Q: What surface of the target does this minibinder cover?

A: It covers a patch of loops, flanked by helices and a strand, on a DUF2442 domain-containing protein from Pseudomonadota. All structures and binding effects here are computed, not measured, and may be mistaken.

Q: The target sequence is: MIDVVSVKAVGGFKLHVGFSDGSSGVHDFSSTVARDGEMVRPLKEPAFFARVFVELGALSWPNGFDLDPIALHDRMAAAGELTRTAAE

The 89-residue starting binder is: MSLEEMFDKIVEVAEDFAERKGLRAVVQRKGEDEEDWAGSPKANISPKDSNDPRFYVSLGDDGSLRSIVRDKKDLEDLKELLEEIIRSL

Predicted complex (target, then binder):
């Protein structure tokens, strides 16, 4: 089980994301917010996107949109975006 | 009952509840497309003129039901929704 444990907006559609396994990194969500859909539409405005928070282990937005933390972790790992602290 | 079947019932109840209250249910499901990685299945109960939900019910991968209400004035409506969901499961 992988949870998001921290998030920080770092400009544009980029977020620094920390995970429960001790990994963290910056991911650019531009492609995510470019998708079609009612849930994603408000995120296309940077001011709304920046209102992200962690809820129930997932990146969440005020309109109820959230992202699968396991899928996000896998995507960031595949892109080489994660670093891990020197803990077990 | 599978988690998908359970969530289908939750959606059914939530949509009916929202209609009776003059609200709308905005449903999030995990996508099946390669680029769709939306989060947990959840039914958001929102005003018809807003994207900001008053509360929601979500179904975890472990079968847990979870809900968040952001304002205590909405607790009675959430209680009613939860009671209706329980009766349908």
């Amino acid at each position: 089980m992988i949870d998001v444990v921290s998030v920080k907006a770092v400009g544009g559609f980029k977020l620094h994301v920390g995970f429960s396994d001790g990994s963290s990194g910056v991911h650019d969500f531009s492609s995510t917010v470019a998708r079609d859909g009612e849930m994603v539409r408000p995120l296309k405005e940077p001011a709304f996107f920046a209102r992200v928070f962690v809820e129930l282990g997932a990146l969440s937005w005020p309109n109820g949109f959230d992202l699968d933390p396991i899928a996000l972790h896998d995507r960031m790992a595949a892109a080489g975006e994660l670093t891990r602290t020197a803990a077990e | 009952m599978s988690l998908e079947e359970m969530f289908d019932k939750i959606v059914e109840v939530a949509e009916d509840f929202a209609e009776r209250k003059g609200l709308r249910a905005v449903v999030q499901r995990k996508g099946e497309d390669e680029e769709d990685w939306a989060g947990s299945p959840k039914a958001n109960i929102s005003p018809k003129d807003s994207n900001d939900p008053r509360f929601y019910v979500s179904l975890g991968d472990d079968g847990s039901l979870r809900s968040i209400v952001r304002d205590k004035k909405d607790l009675e409506d959430l209680k009613e929704l939860l009671e209706e969901i329980i009766r349908s499961l």

Each trial mutates the baseline, the best binder so far. What does K42->Y/Y56->W do?

A: It is expected to hurt. On the binder's strands, K42 forms a salt bridge with target D66 and a hydrogen bond to the target's G64 backbone, while Y56 meets target E55 and L56. The variant cannot be placed reliably, and this trial cannot separate the two mutations.

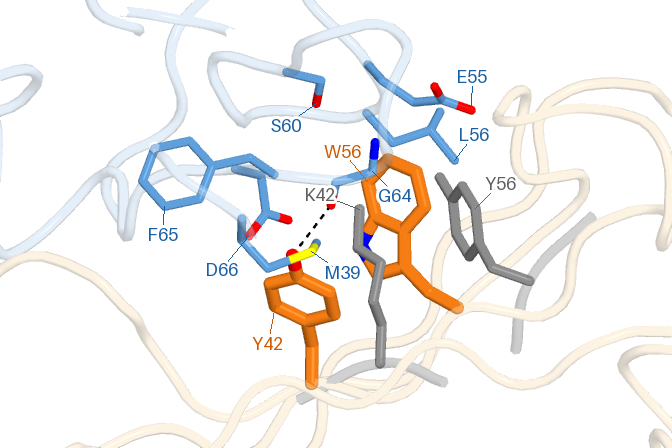
K42->Y/Y56->W is shown near target E55, L56, G64 and D66, with old side chains gray, new ones orange and target residues blue. Here and below, any dashes link polar atoms that lie close in one sampled model; only those that persist from model to model count as bonds in the text.

Q: What about N44->Y/I85->L?

A: Predicted binding is weaker. The binder's strand residue N44 only grazes target M39, N63 and G64, and its helical I85 has no lasting contact. Tyrosine might crowd the interface, but the variant's placement is too uncertain to tell.

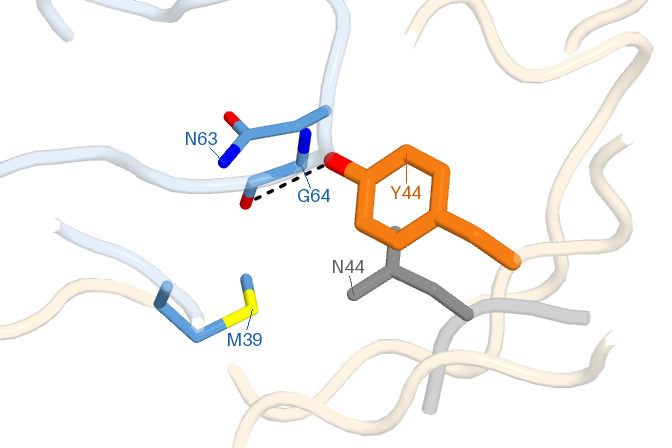
N44->Y is shown beside target M39, N63 and G64.

Q: And P53->A, in a binder loop?

A: This is a far better predicted binder and becomes the baseline. Alanine rests against target N63, as proline does, and adds a backbone-to-backbone hydrogen bond with target P62. Binder K42 also settles against target G64. A plausible reason is that alanine has the backbone NH that proline lacks.

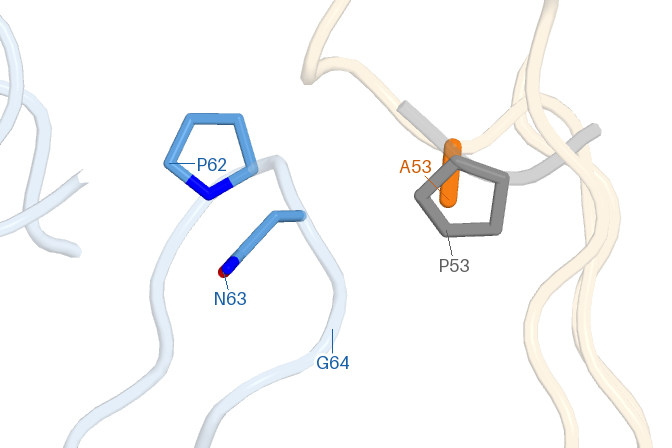
P53->A is shown with target P62, N63 and G64.

Q: How does A38->Q/R70->H fare?

A: It is predicted to impair binding. In the binder's loops, Q38 gains contact with target F65, but H70 trades arginine's salt bridge to target E55 for a hydrogen bond and loses target F53. Those losses may outweigh the gain.

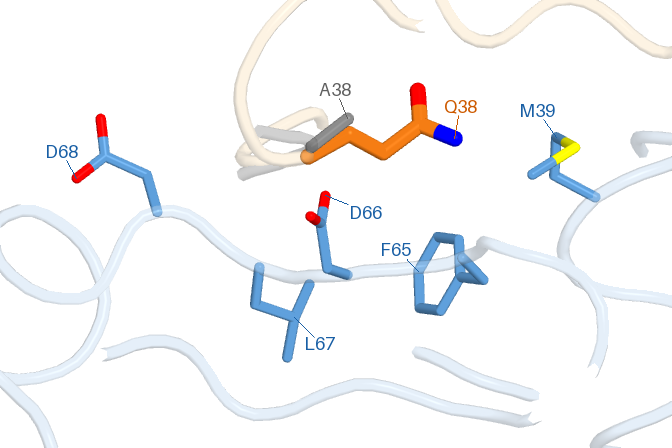
A38->Q is shown near target F65, D66, L67 and D68.

Q: What does K42->Y do alone?

A: Predicted binding is far weaker, with no dependable bound arrangement. Tyrosine cannot reproduce lysine's charge pairing with target D66, and its ring probably fits poorly beside target G64.

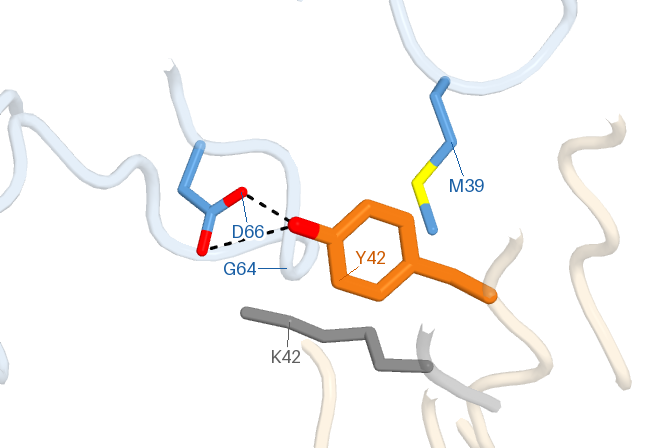
K42->Y is shown with target M39, G64 and D66.

Q: And A53->H/R70->V?

A: The variant is expected to be a much weaker binder. Binder H53 keeps alanine's contacts and adds a hydrogen bond to the target's G64 backbone, whereas V70 loses target E55 and F53. Losing arginine is the likelier cause, though neither mutation is tested alone.

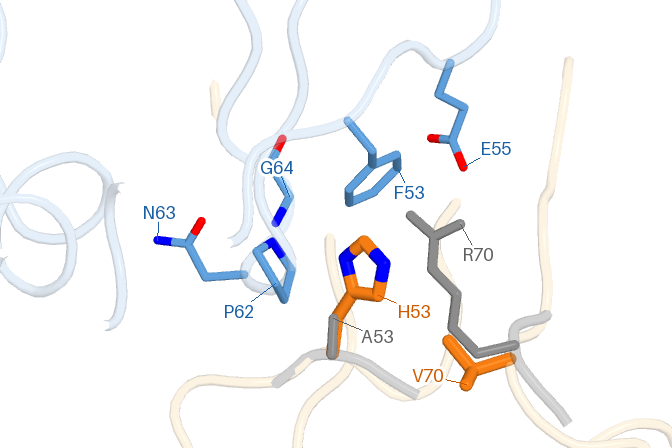
A53->H/R70->V is shown with target F53, E55, P62, N63 and G64.

Q: What happens with G39->R/D52->W?

A: These loop mutations are expected to hurt. Binder R39 reaches target L56 and P69 and retains a hydrogen bond to target D66, but loses glycine's backbone pairing with it. Binder W52 lies against target R51 and P62, giving up aspartate's salt bridge to R51. Either loss could matter.

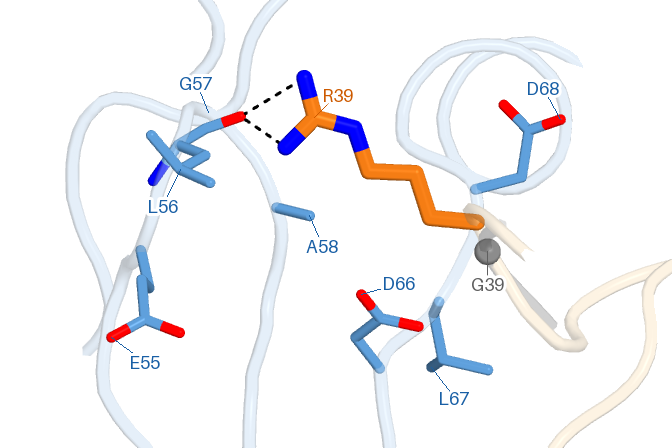
G39->R is shown near target L56, D66 and D68.

Q: How about W37->Y/N44->T?

A: It gives a poorer predicted binder. The binder's loop residue W37 nestles against target L67, L72 and R75. Tyrosine loses L67 but gains target A71 and hydrogen bonds to target H27 and T32, while binder T44 stays peripheral. The contacts do not single out a cause.

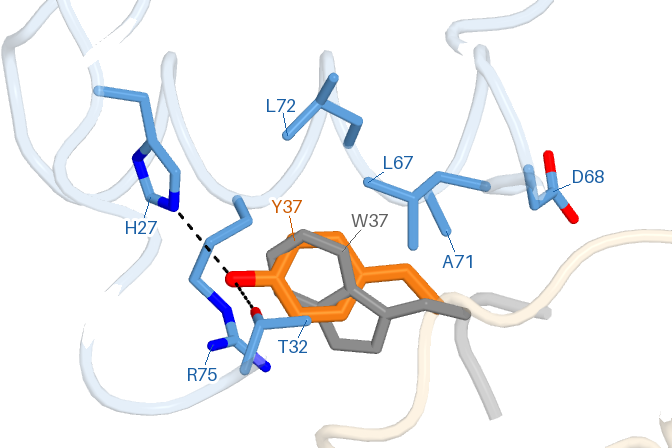
W37->Y is shown among target H27, T32, L67, A71, L72 and R75.

Q: And W37->H?

A: Predicted binding is about the same, so the baseline keeps tryptophan. Histidine touches target A71 instead of L67, L72 and R75. It preserves the backbone hydrogen bond with target D68, which may be enough here.

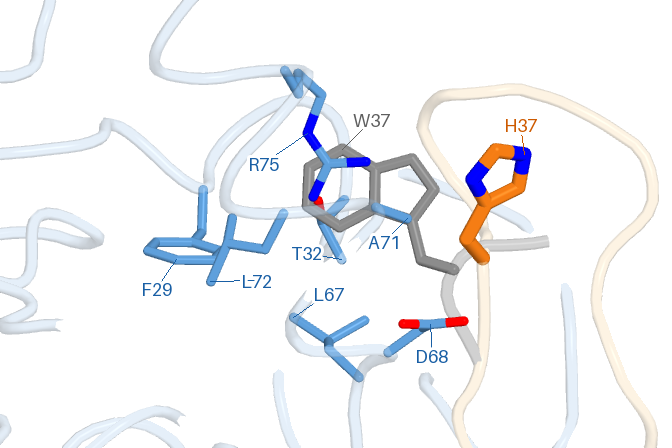
W37->H is shown with target L67, D68, A71, L72 and R75.

Q: What does R24->Q do on the binder's first strand?

A: It leaves predicted binding essentially unchanged and is not kept. The salt bridge to target E38 disappears, suggesting that this pair contributes little.

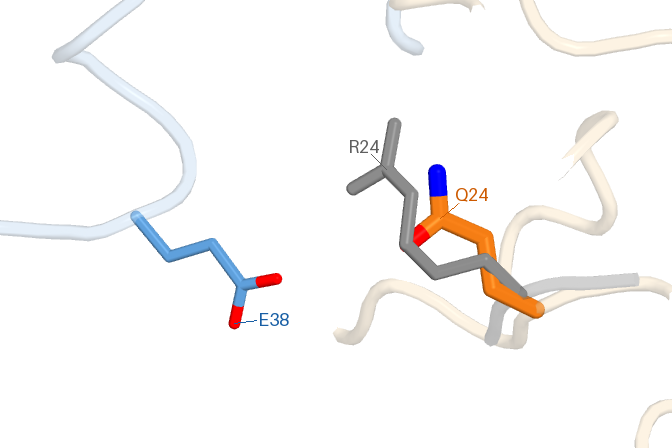
R24->Q is shown beside target E38.

Q: What about V27->L/E34->F?

A: The pair is predicted to improve binding and joins A53 in the baseline. Binder strand position 27 only brushes target M39 either way. In the loop, glutamate's faint contact with target R35 and R75 gives way to phenylalanine resting on M39. That hydrophobic contact may explain the gain, but neither mutation is isolated.

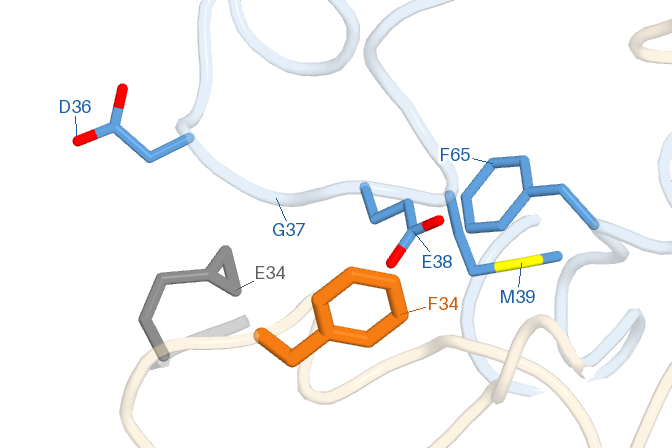
E34->F is shown near target E38, M39 and F65, with the old binder laid onto the new pose.

Q: And E35->Q?

A: Predicted binding hardly changes, and the baseline stands. Glutamine gives up the salt bridge to target R35 and contact with target F65. The backbone of binder D33 gains a hydrogen bond to R35, perhaps compensating.

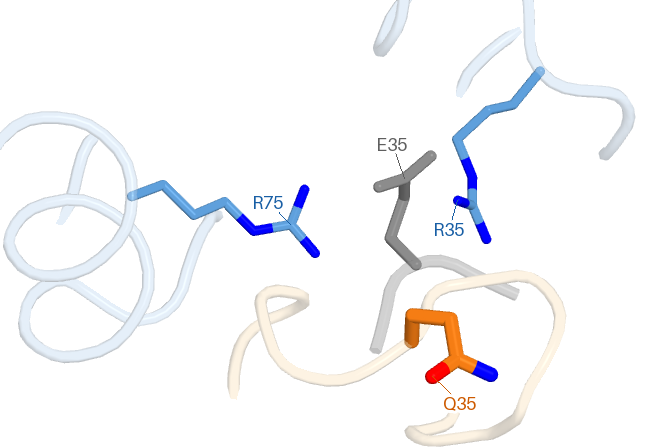
E35->Q is shown with target R35 and R75, with the old binder laid onto the new pose.

Q: How does Q28->M turn out?

A: It is expected to hurt greatly, and the variant has no trustworthy placement. From the binder's first strand, Q28 touches target M39 and F65 and hydrogen-bonds to target D66, including its backbone. Methionine is similar in size but lacks the amide, so those bonds probably matter.

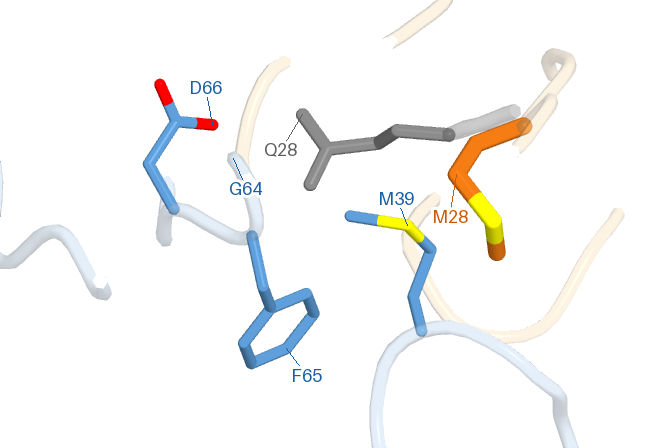
Q28->M is shown near target M39, F65 and D66, with the variant laid onto the earlier design's pose.

Q: What about A38->P?

A: Predicted binding is weaker. Both residues merely skim the target loop around D66, but binder F34 loses target M39, and binder E35 no longer lies against target R35. Proline's rigidity may reshape the binder loop.

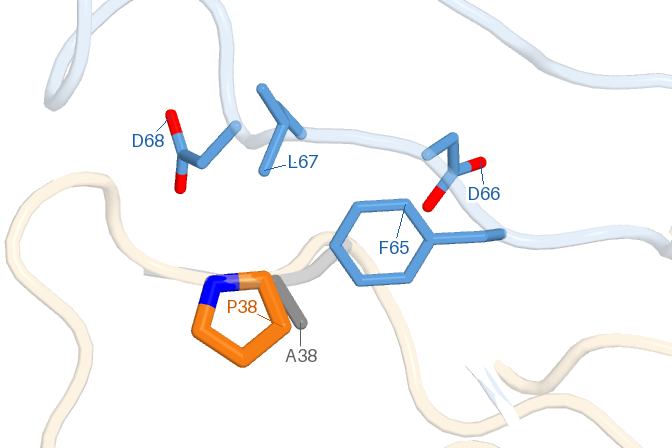
A38->P is shown beside target F65, D66, L67 and D68.

Q: What does W37->H do on the current baseline?

A: Here it is predicted to impair binding. Tryptophan now touches target F29, T32, L67, A71, L72 and R75, while histidine keeps only A71 and the backbone bond to target D68. Binder F34 and R70 also lose target M39 and F53, respectively. Tryptophan seems to fill this pocket more fully than before, which could make its replacement costlier.

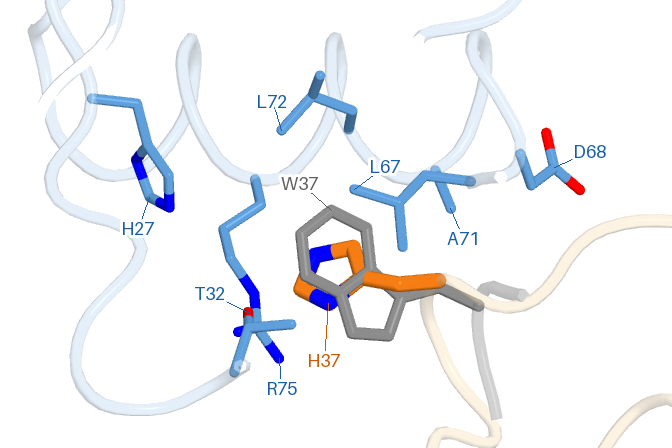
W37->H is shown among target T32, L67, D68, A71, L72 and R75.

Q: And N44->V?

A: This is a poorer predicted binder. Valine gains contact with target M39, but binder F34 loses it, and binder W37 and K42 fit less closely against target A71 and G64, respectively. The local gain appears to unsettle other contacts.

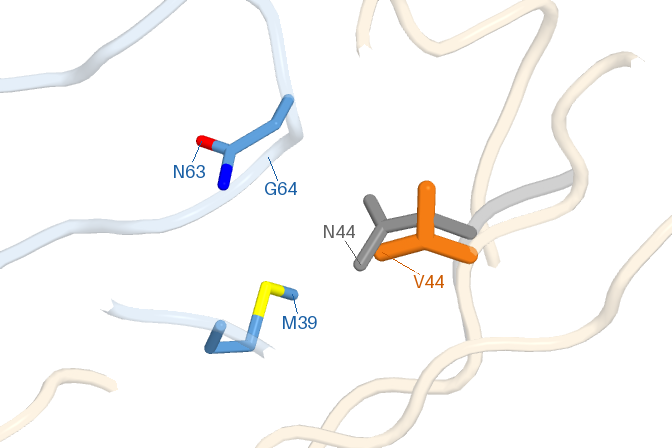
N44->V is shown with target M39, N63 and G64.

Q: What comes of D36->P/A38->P?

A: The variant is expected to be a far weaker binder, and its position on the target is uncertain. Binder D36 can no longer form its salt bridge with target R75, and prolines on both sides of binder W37 may distort the loop.

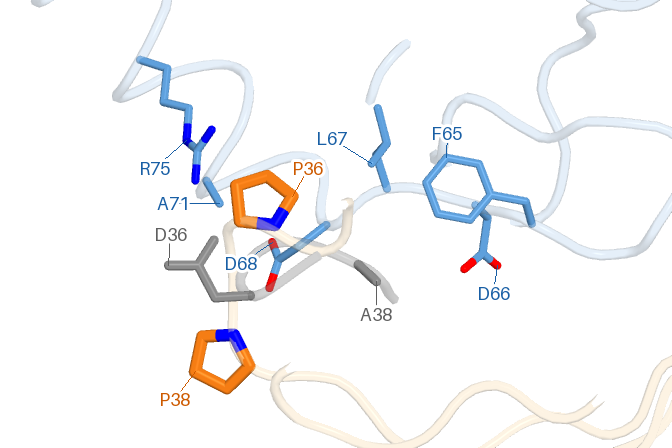
D36->P/A38->P is shown near target D66, D68 and R75, with the variant laid onto the earlier design's pose.

Q: How about R66->V, on the binder's fourth strand?

A: Predicted binding is much weaker. Direct contacts do not explain it, since arginine has no stable target partner in this baseline and valine only grazes target L56. The effect may be indirect: binder F34 shifts from target M39 to R35, binder E35 no longer rests on R35, and binder R70 loses target F53.

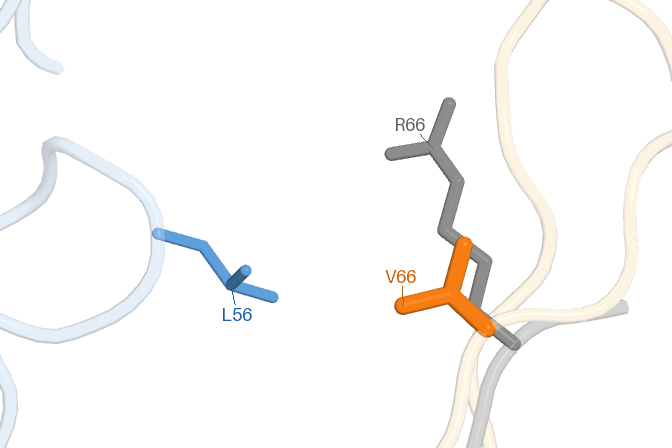
R66->V is shown beside target L56.

Q: And D52->N?

A: It is predicted to impair binding severely, leaving no reliable model of the complex. Asparagine has nearly aspartate's shape without its charge, which points to the salt bridge with target R51 as important.

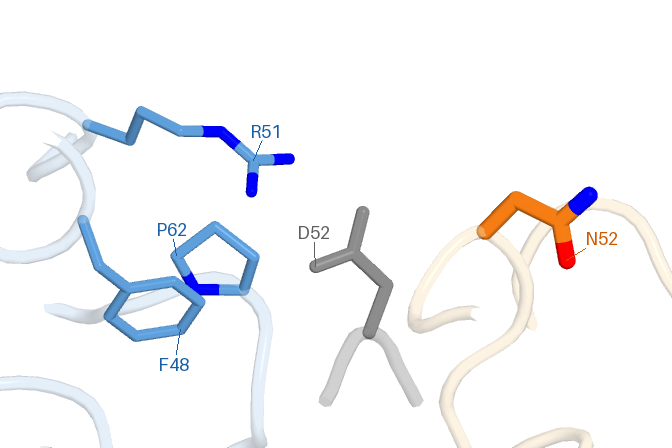
D52->N is shown near target F48, R51 and P62, with the variant laid onto the earlier design's pose.

Q: Which design is best overall?

A: The one carrying V27->L/E34->F/P53->A, a far better predicted binder than the start, with a confidently modelled interface. Its sequence is: MSLEEMFDKIVEVAEDFAERKGLRAVLQRKGEDFEDWAGSPKANISPKDSNDARFYVSLGDDGSLRSIVRDKKDLEDLKELLEEIIRSL

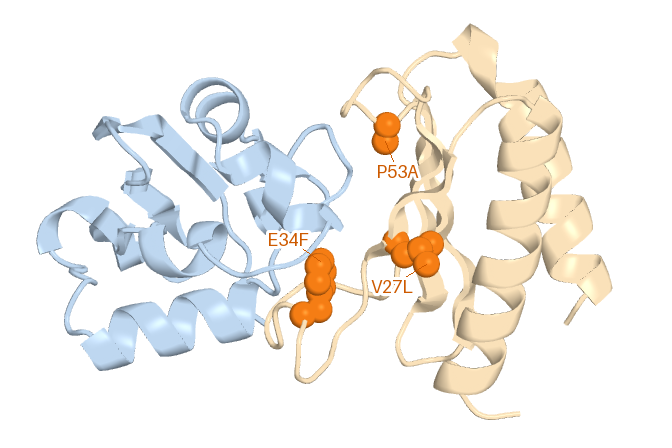
The whole final complex is shown with the target pale blue, the binder pale orange and the side chains that differ from the start as orange spheres.

Q: What does this target want from a binder?

A: The predictions favor hydrogen bonding along the target loop from P62 to D68. On the binder, that means a small residue with a free backbone NH at 53, glutamine at 28, lysine at 42 and probably glycine at 39. They also favor an acid at binder 52 facing target R51 and, less certainly, arginine at binder 70 facing target E55. The charges of binder R24 and E35 appear dispensable.

For hydrophobic contact, they favor binder W37 in the pocket around target L67 and L72, and binder F34, introduced together with L27, against target M39. They argue against proline at binder 38, alone or with another at 36, and against assuming that binder residues with little direct contact, such as N44 and R66, are free to change.